Client: Which surface of the target does this binder cover?

Consultant: A patch of strands and neighboring loops on an MBL fold metallo-hydrolase from Glycomycetaceae. Every structure and outcome here is computed, with no binding measurement behind it.

Client: Here is the target: MTENRNPALRRRNLLKGTGVAAVAATATAGGVAAAQADTAGVRLRWLGTNAWEFTTESATVLIDPWVSRFPTGAYTSGGADPETPIEVHEDVIDEHLPKADIILVTHGHWDHIADVPYLARRSGATVLGTETHLNLLRAMDAPDAQLSQVGGGELYQFDGYTVEVFRSSHSASGEHKRILFGGTRPAKVPPRPRRIKDLVEGGSLTYLIDFGGVSFFNMGSANFHHHEIEGVRPTVLFLQPGGGHTPDYVERALEATGHPPFVVASHWDDFDQPLTEPAVKGGDWEALRDRVAAASPDTEFLLLDHLESHDF

And the starting 71-residue minibinder: MKEEKEVEVEVDGGTYRVYIEQNPNGKKFFVRFRIDRGEYGSKGREIRKKIAKEVTKRLSTEEEFRELLDE

Predicted starting complex, target first:
Amino acid sequence: MTENRNPALRRRNLLKGTGVAAVAATATAGGVAAAQADTAGVRLRWLGTNAWEFTTESATVLIDPWVSRFPTGAYTSGGADPETPIEVHEDVIDEHLPKADIILVTHGHWDHIADVPYLARRSGATVLGTETHLNLLRAMDAPDAQLSQVGGGELYQFDGYTVEVFRSSHSASGEHKRILFGGTRPAKVPPRPRRIKDLVEGGSLTYLIDFGGVSFFNMGSANFHHHEIEGVRPTVLFLQPGGGHTPDYVERALEATGHPPFVVASHWDDFDQPLTEPAVKGGDWEALRDRVAAASPDTEFLLLDHLESHDF
Amino acid sequence: MKEEKEVEVEVDGGTYRVYIEQNPNGKKFFVRFRIDRGEYGSKGREIRKKIAKEVTKRLSTEEEFRELLDE
Repeated sequence: MTENRNPALRRRNLLKGTGVAAVAATATAGGVAAAQADTAGVRLRWLGTNAWEFTTESATVLIDPWVSRFPTGAYTSGGADPETPIEVHEDVIDEHLPKADIILVTHGHWDHIADVPYLARRSGATVLGTETHLNLLRAMDAPDAQLSQVGGGELYQFDGYTVEVFRSSHSASGEHKRILFGGTRPAKVPPRPRRIKDLVEGGSLTYLIDFGGVSFFNMGSANFHHHEIEGVRPTVLFLQPGGGHTPDYVERALEATGHPPFVVASHWDDFDQPLTEPAVKGGDWEALRDRVAAASPDTEFLLLDHLESHDF
Repeated sequence: MKEEKEVEVEVDGGTYRVYIEQNPNGKKFFVRFRIDRGEYGSKGREIRKKIAKEVTKRLSTEEEFRELLDE
């Protein structure tokens, strides 16, 4: 099945899930559809993990673009092996991520940042991240001239869209995921990262991408600072499964963002499994869906499969 | 990427310091700023968007402002 439809809880196939996906895309995009007819719509594509591609006629924006997907043991009882060598699979990156104008880094862990040095060099994209994220990238030969340090509170105006940056808390180094690679690398470029443990969290950021009628809010991890995102009202909120988080994360995020029209499940796959196959569940997205439905009954829940696109 | 350029922008009766950094590989730019009048939430975000629009307008209409970024 080559359906380009949202995964309405079907194997990326014919069957319409909630049916609201098609209506919501059209209805939600009412004003956006008119703008998109003039400047092109926004295509959202999932690349596994928190890796997302946003495409318009004039721009390609990436968040945490990691497609090399070398196995680490992340979804085994022992967790990811800290000594796993970092592998950058340039041919896989070239196949799935041919373009990038802007790359947004939420934090410095391998499953978010490891492909960014190659992507930046090949594409010429501007990369946003904390001081630590940028120092990790410098250590892996990312071009310094393309790196823009952020820490939260910045607004970037690009041609046809904006990116707003927010400081987050409870980065992916929290105990719920057993990610122990915390810390920062201030002041100097560190030795080149060679094992996944060398890619430290370095502070966490969230991003609001606004294409002028449709906006996307990605938190990078399952936490946030309520005060930092006061007044953020996205069209699409990305949420991760709540399996390793406090019980209230999903509900607090929905309330803080004003019960957005859409929630997209992120970072729910077992990323030791191939990107080119249907996603294997690593996190409990059914529980996430049910919590969203209970806390925000008017919000449409979207579950994309690997490499699946959804137009807004 | 060269050094940031600092300017002041007036929006809704407020004066805001704006730091401008240009993408070295193109004509795209971004605005980094701090809001001197501590507005938070949706109101603060609204002011930041107006600042971005004003900067974009000045870049398109004012030679002196464009010259600021030619360095």

What holds them together?

Consultant: The binder's third strand sets F30, R32 and F33 against the target around L155 and Y156. From its first helix, R45 and R48 form salt bridges with target E164, and K49 with target D210. Each variant is compared with the reference, meaning the best design so far.

Client: How does the swap N25F, in a binder loop, fare?

Consultant: It scores below the reference. Asparagine hydrogen-bonds to the backbone of target G124, which a phenyl ring cannot do. That may be the cost, though the variant has no reliable pose.

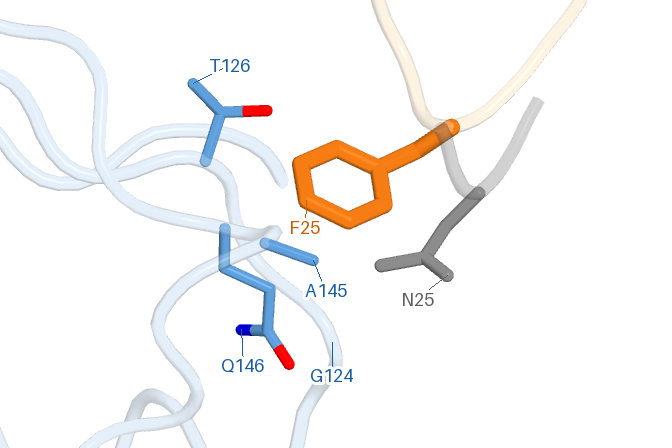
N25F beside target G124, T126, A145 and Q146, with the old side chain gray, the new one orange and target residues blue. Dashes in these pictures mark polar contacts in a single prediction; only those that persist from model to model count as bonds in the text.

Client: And F30W in the third strand, with K49N in the first helix?

Consultant: About level, so neither is kept. Binder F30 rests against target Y156 and F158, and tryptophan enlarges that ring, while N49 lacks the charge that pairs with target D210. The placement is too uncertain to say what contacts replace these.

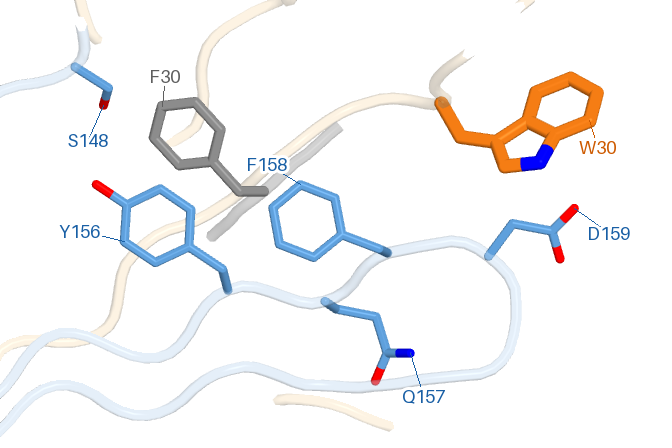
F30W, overlaid on the earlier pose, near target Y156, Q157 and F158.

Client: What about E21D in the second strand, with F33G in the third?

Consultant: The calculation disfavors the pair. Binder E21 only grazes target S148, whereas F33 lies against target L155. Glycine removes that hydrophobic side chain and tends to loosen strands, but with two swaps and no dependable pose, it is only a suspect.

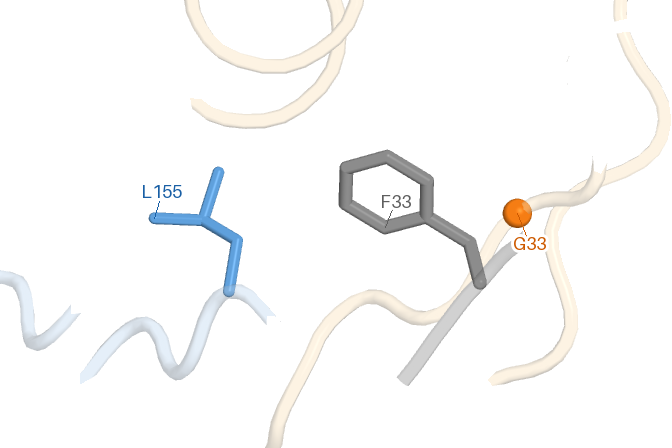
F33G beside target L155.

Client: And E21N alone?

Consultant: It scores much the same and is not adopted. The light touch on target S148 goes, the binder shifts, and its R45 meets target I229. The glutamate seems to contribute little.

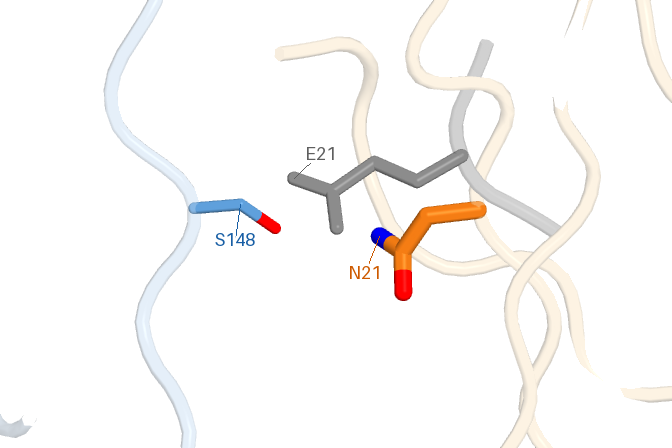
E21N beside target S148.

Client: What do the strand swaps Y19I, R32K and F33L do together?

Consultant: They are favored, and become the reference. Binder K32 keeps arginine's hydrogen bonds to target Y156 and the Q149 backbone, but leans on Y156 instead of E154. L33 still touches target L155 and adds a backbone-to-backbone hydrogen bond, which suggests strand pairing. As the pose moves, binder R48 bonds to the backbone of target G153, and A52 meets target Q157. Position 19 has no stable contact either way, and no single swap can take the credit.

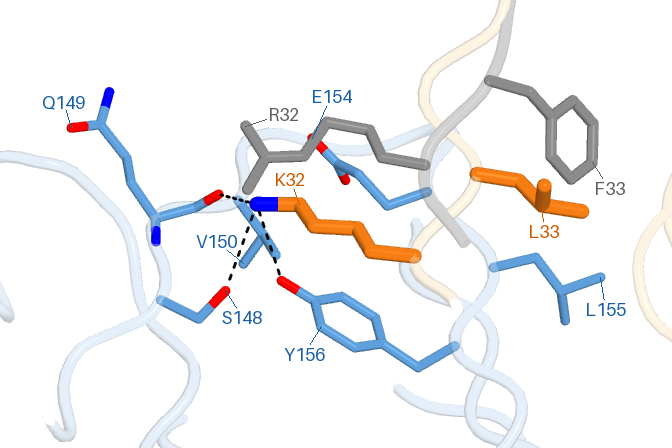
R32K and F33L near target Q149, E154, L155 and Y156.

Client: What about R45H, in the first helix?

Consultant: It scores above the reference and is kept. Histidine stays against target E164 and V232, trading the E164 salt bridge for a hydrogen bond and giving up the bond to the G231 backbone. A polar ring may fit here better than a long, flexible cation. Elsewhere, binder R48 settles against target G153, while F30 leaves target T126 and A52 leaves target Q157.

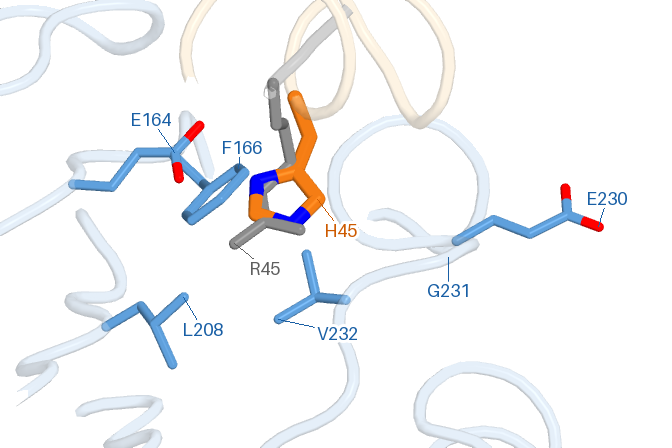
R45H among target E164, F166, G231 and V232.

Client: And S60G, further along that helix?

Consultant: Disfavored. Neither residue holds a lasting target contact, so the interface offers no explanation. Glycine may weaken the helix.

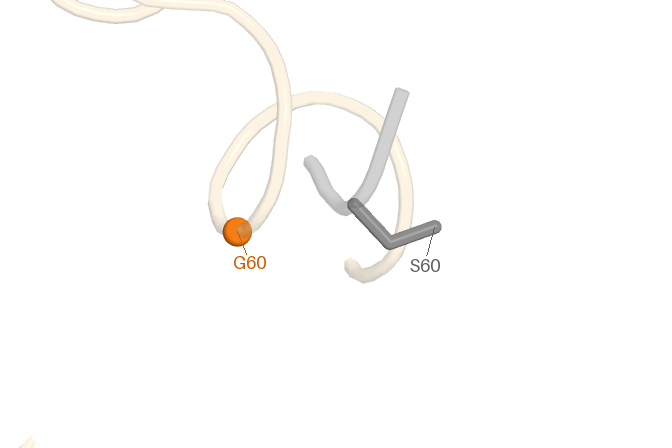
S60G, with no target residue near enough to draw.

Client: How about K32L in the strand, with R48M in the helix?

Consultant: That variant scores below the reference. Binder L32 loses both of lysine's hydrogen bonds and merely brushes target L155. M48 lies against target G153, E154 and L155 but cannot form the E164 salt bridge. Binder K2 gains a hydrogen bond to target S148, yet the lost polar pairings probably matter more.

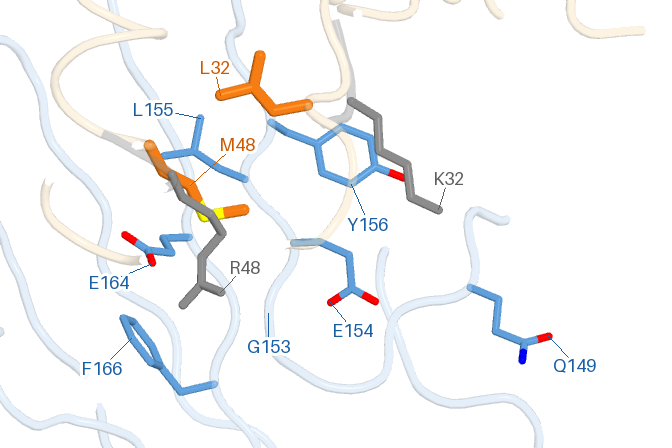
R48M and K32L near target Q149, G153, L155, Y156 and E164.

Client: What does F30W do by itself?

Consultant: It is disfavored. Either ring contacts target F158, but the binder moves, its R37 pairing with target E228 and H45 touching target G231. Those gains don't explain the drop. The earlier tie involved K49N and another reference, so the effect may depend on context.

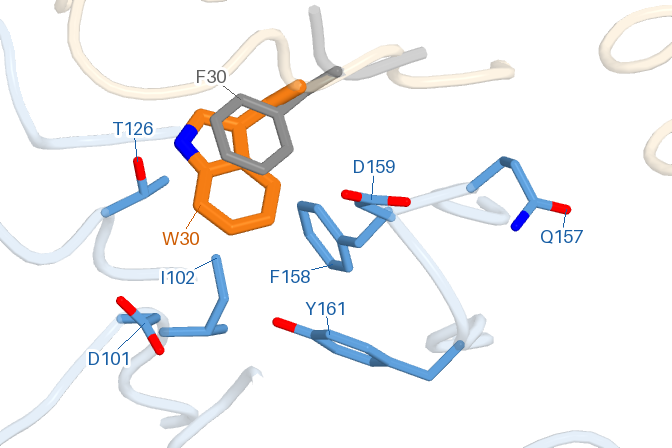
F30W near target T126, Q157, F158 and D159.

Client: And H45Y with A52Y, both in the first helix?

Consultant: The calculation favors them, and both carry forward. Binder Y45 retains the hydrogen bond to target E164 and extends its packing to F166 and G231. Y52 touches target L155, as alanine does, and also reaches G153, hydrogen-bonding to its backbone. The pose adjusts, and binder R48 leaves L155. Tyrosine's broad ring and hydroxyl plausibly suit this mixed polar and hydrophobic surface, though each swap's share is unknown.

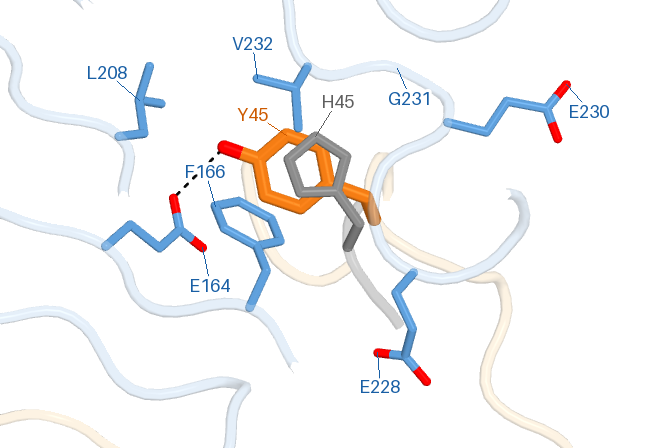
H45Y near target E164, F166, G231 and V232, with the old binder overlaid on the new pose.

Client: What about G14K in the second strand, T56L in the first helix and R66E in the second helix?

Consultant: Together they score far below the reference. Beforehand, binder T56 just skims target L155 and Q157, and G14 and R66 have no settled contact. Afterward there is no trustworthy pose, so contacts cannot identify the cause.

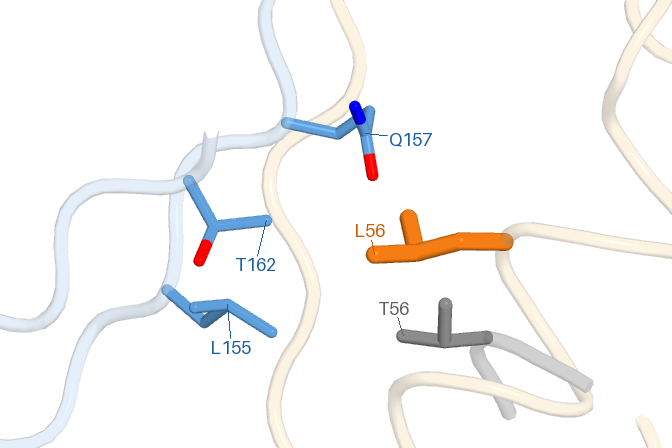
T56L near target L155, Q157 and T162.

Client: And the loop swap F29T?

Consultant: Essentially a tie, so the reference stands. Faint contacts with target Q157 and F158 disappear, suggesting the ring adds little in this pose.

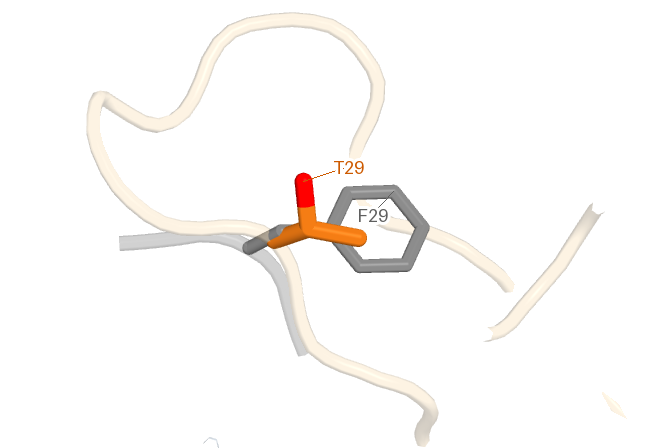
F29T, with no target residue within drawing range.

Client: How does G38S, in another loop, compare?

Consultant: It scores above the reference and replaces it. Neither residue engages the target steadily, but neighboring binder R37 gains a salt bridge with target E228. Serine may restrain the loop helpfully, although that bridge also appears with the disfavored F30W, so it guarantees nothing.

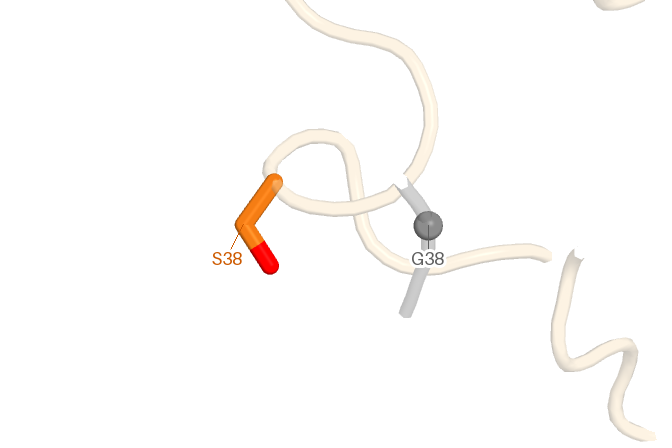
G38S, with the old binder overlaid on the new pose and no target residue close enough to show.

Client: What about K28E in a loop, with K32W and L33K in the third strand?

Consultant: Strongly disfavored, and the binder cannot be placed with confidence. Its K28 has no regular partner, but K32 hydrogen-bonds to target Q149 and Y156, and L33 pairs with target L155. A bulky ring at that polar site, or a charge against leucine, could disrupt the strand's fit. The charge reversal at 28 may also contribute.

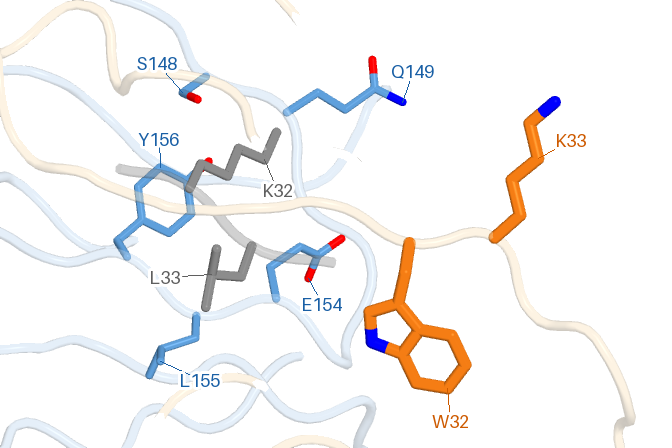
K32W and L33K, overlaid on the earlier pose, near target Q149, L155 and Y156.

Client: And T56L alone?

Consultant: It is favored and kept. Leucine still skims target L155 and Q157, and now also V32 and Q36 on a target helix. The pose shifts, bringing binder K28 against target D101. Such light contacts suggest better seating, or leucine's preference for helices. The earlier triple's large drop therefore probably involves G14K or R66E, though that variant also lacks S38.

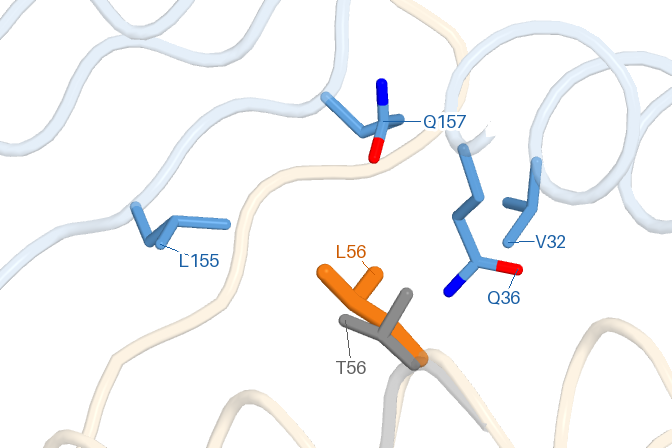
T56L near target V32, Q36, L155 and Q157, with the old binder overlaid on the new pose.

Client: Which design is best overall?

Consultant: That one, carrying Y19I, R32K, F33L, G38S, R45Y, A52Y and T56L. It scores far above the start, with a confidently predicted interface: MKEEKEVEVEVDGGTYRVIIEQNPNGKKFFVKLRIDRSEYGSKGYEIRKKIYKEVLKRLSTEEEFRELLDE

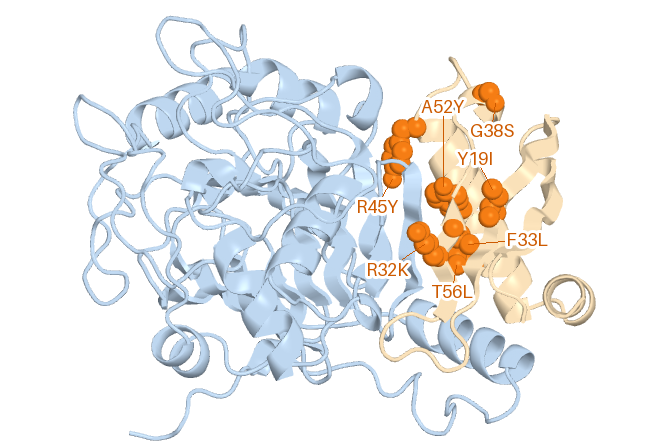
The final complex, with the target pale blue, the binder pale orange and side chains changed from the start as orange spheres.

Client: So what does this target want?

Consultant: The predictions favor a binder strand that pairs backbones with the target: F30 and V31 with target Q157, and L33 with target L155. Along it, they prefer phenylalanine at 30, a hydrogen-bond donor such as lysine at 32, and a hydrophobic residue at 33. On the helix, they favor tyrosines at 45 and 52, facing target E164 and G153, arginine at 48 for the E164 salt bridge, and leucine at 56. Binder K28 and R37 add salt bridges to target D101 and E228, with serine preferred at 38. The predictions argue against phenylalanine at 25, tryptophan alone at 30, glycine at 60, and combinations that strip the polar groups from 32 and 48 or put glycine or lysine at 33.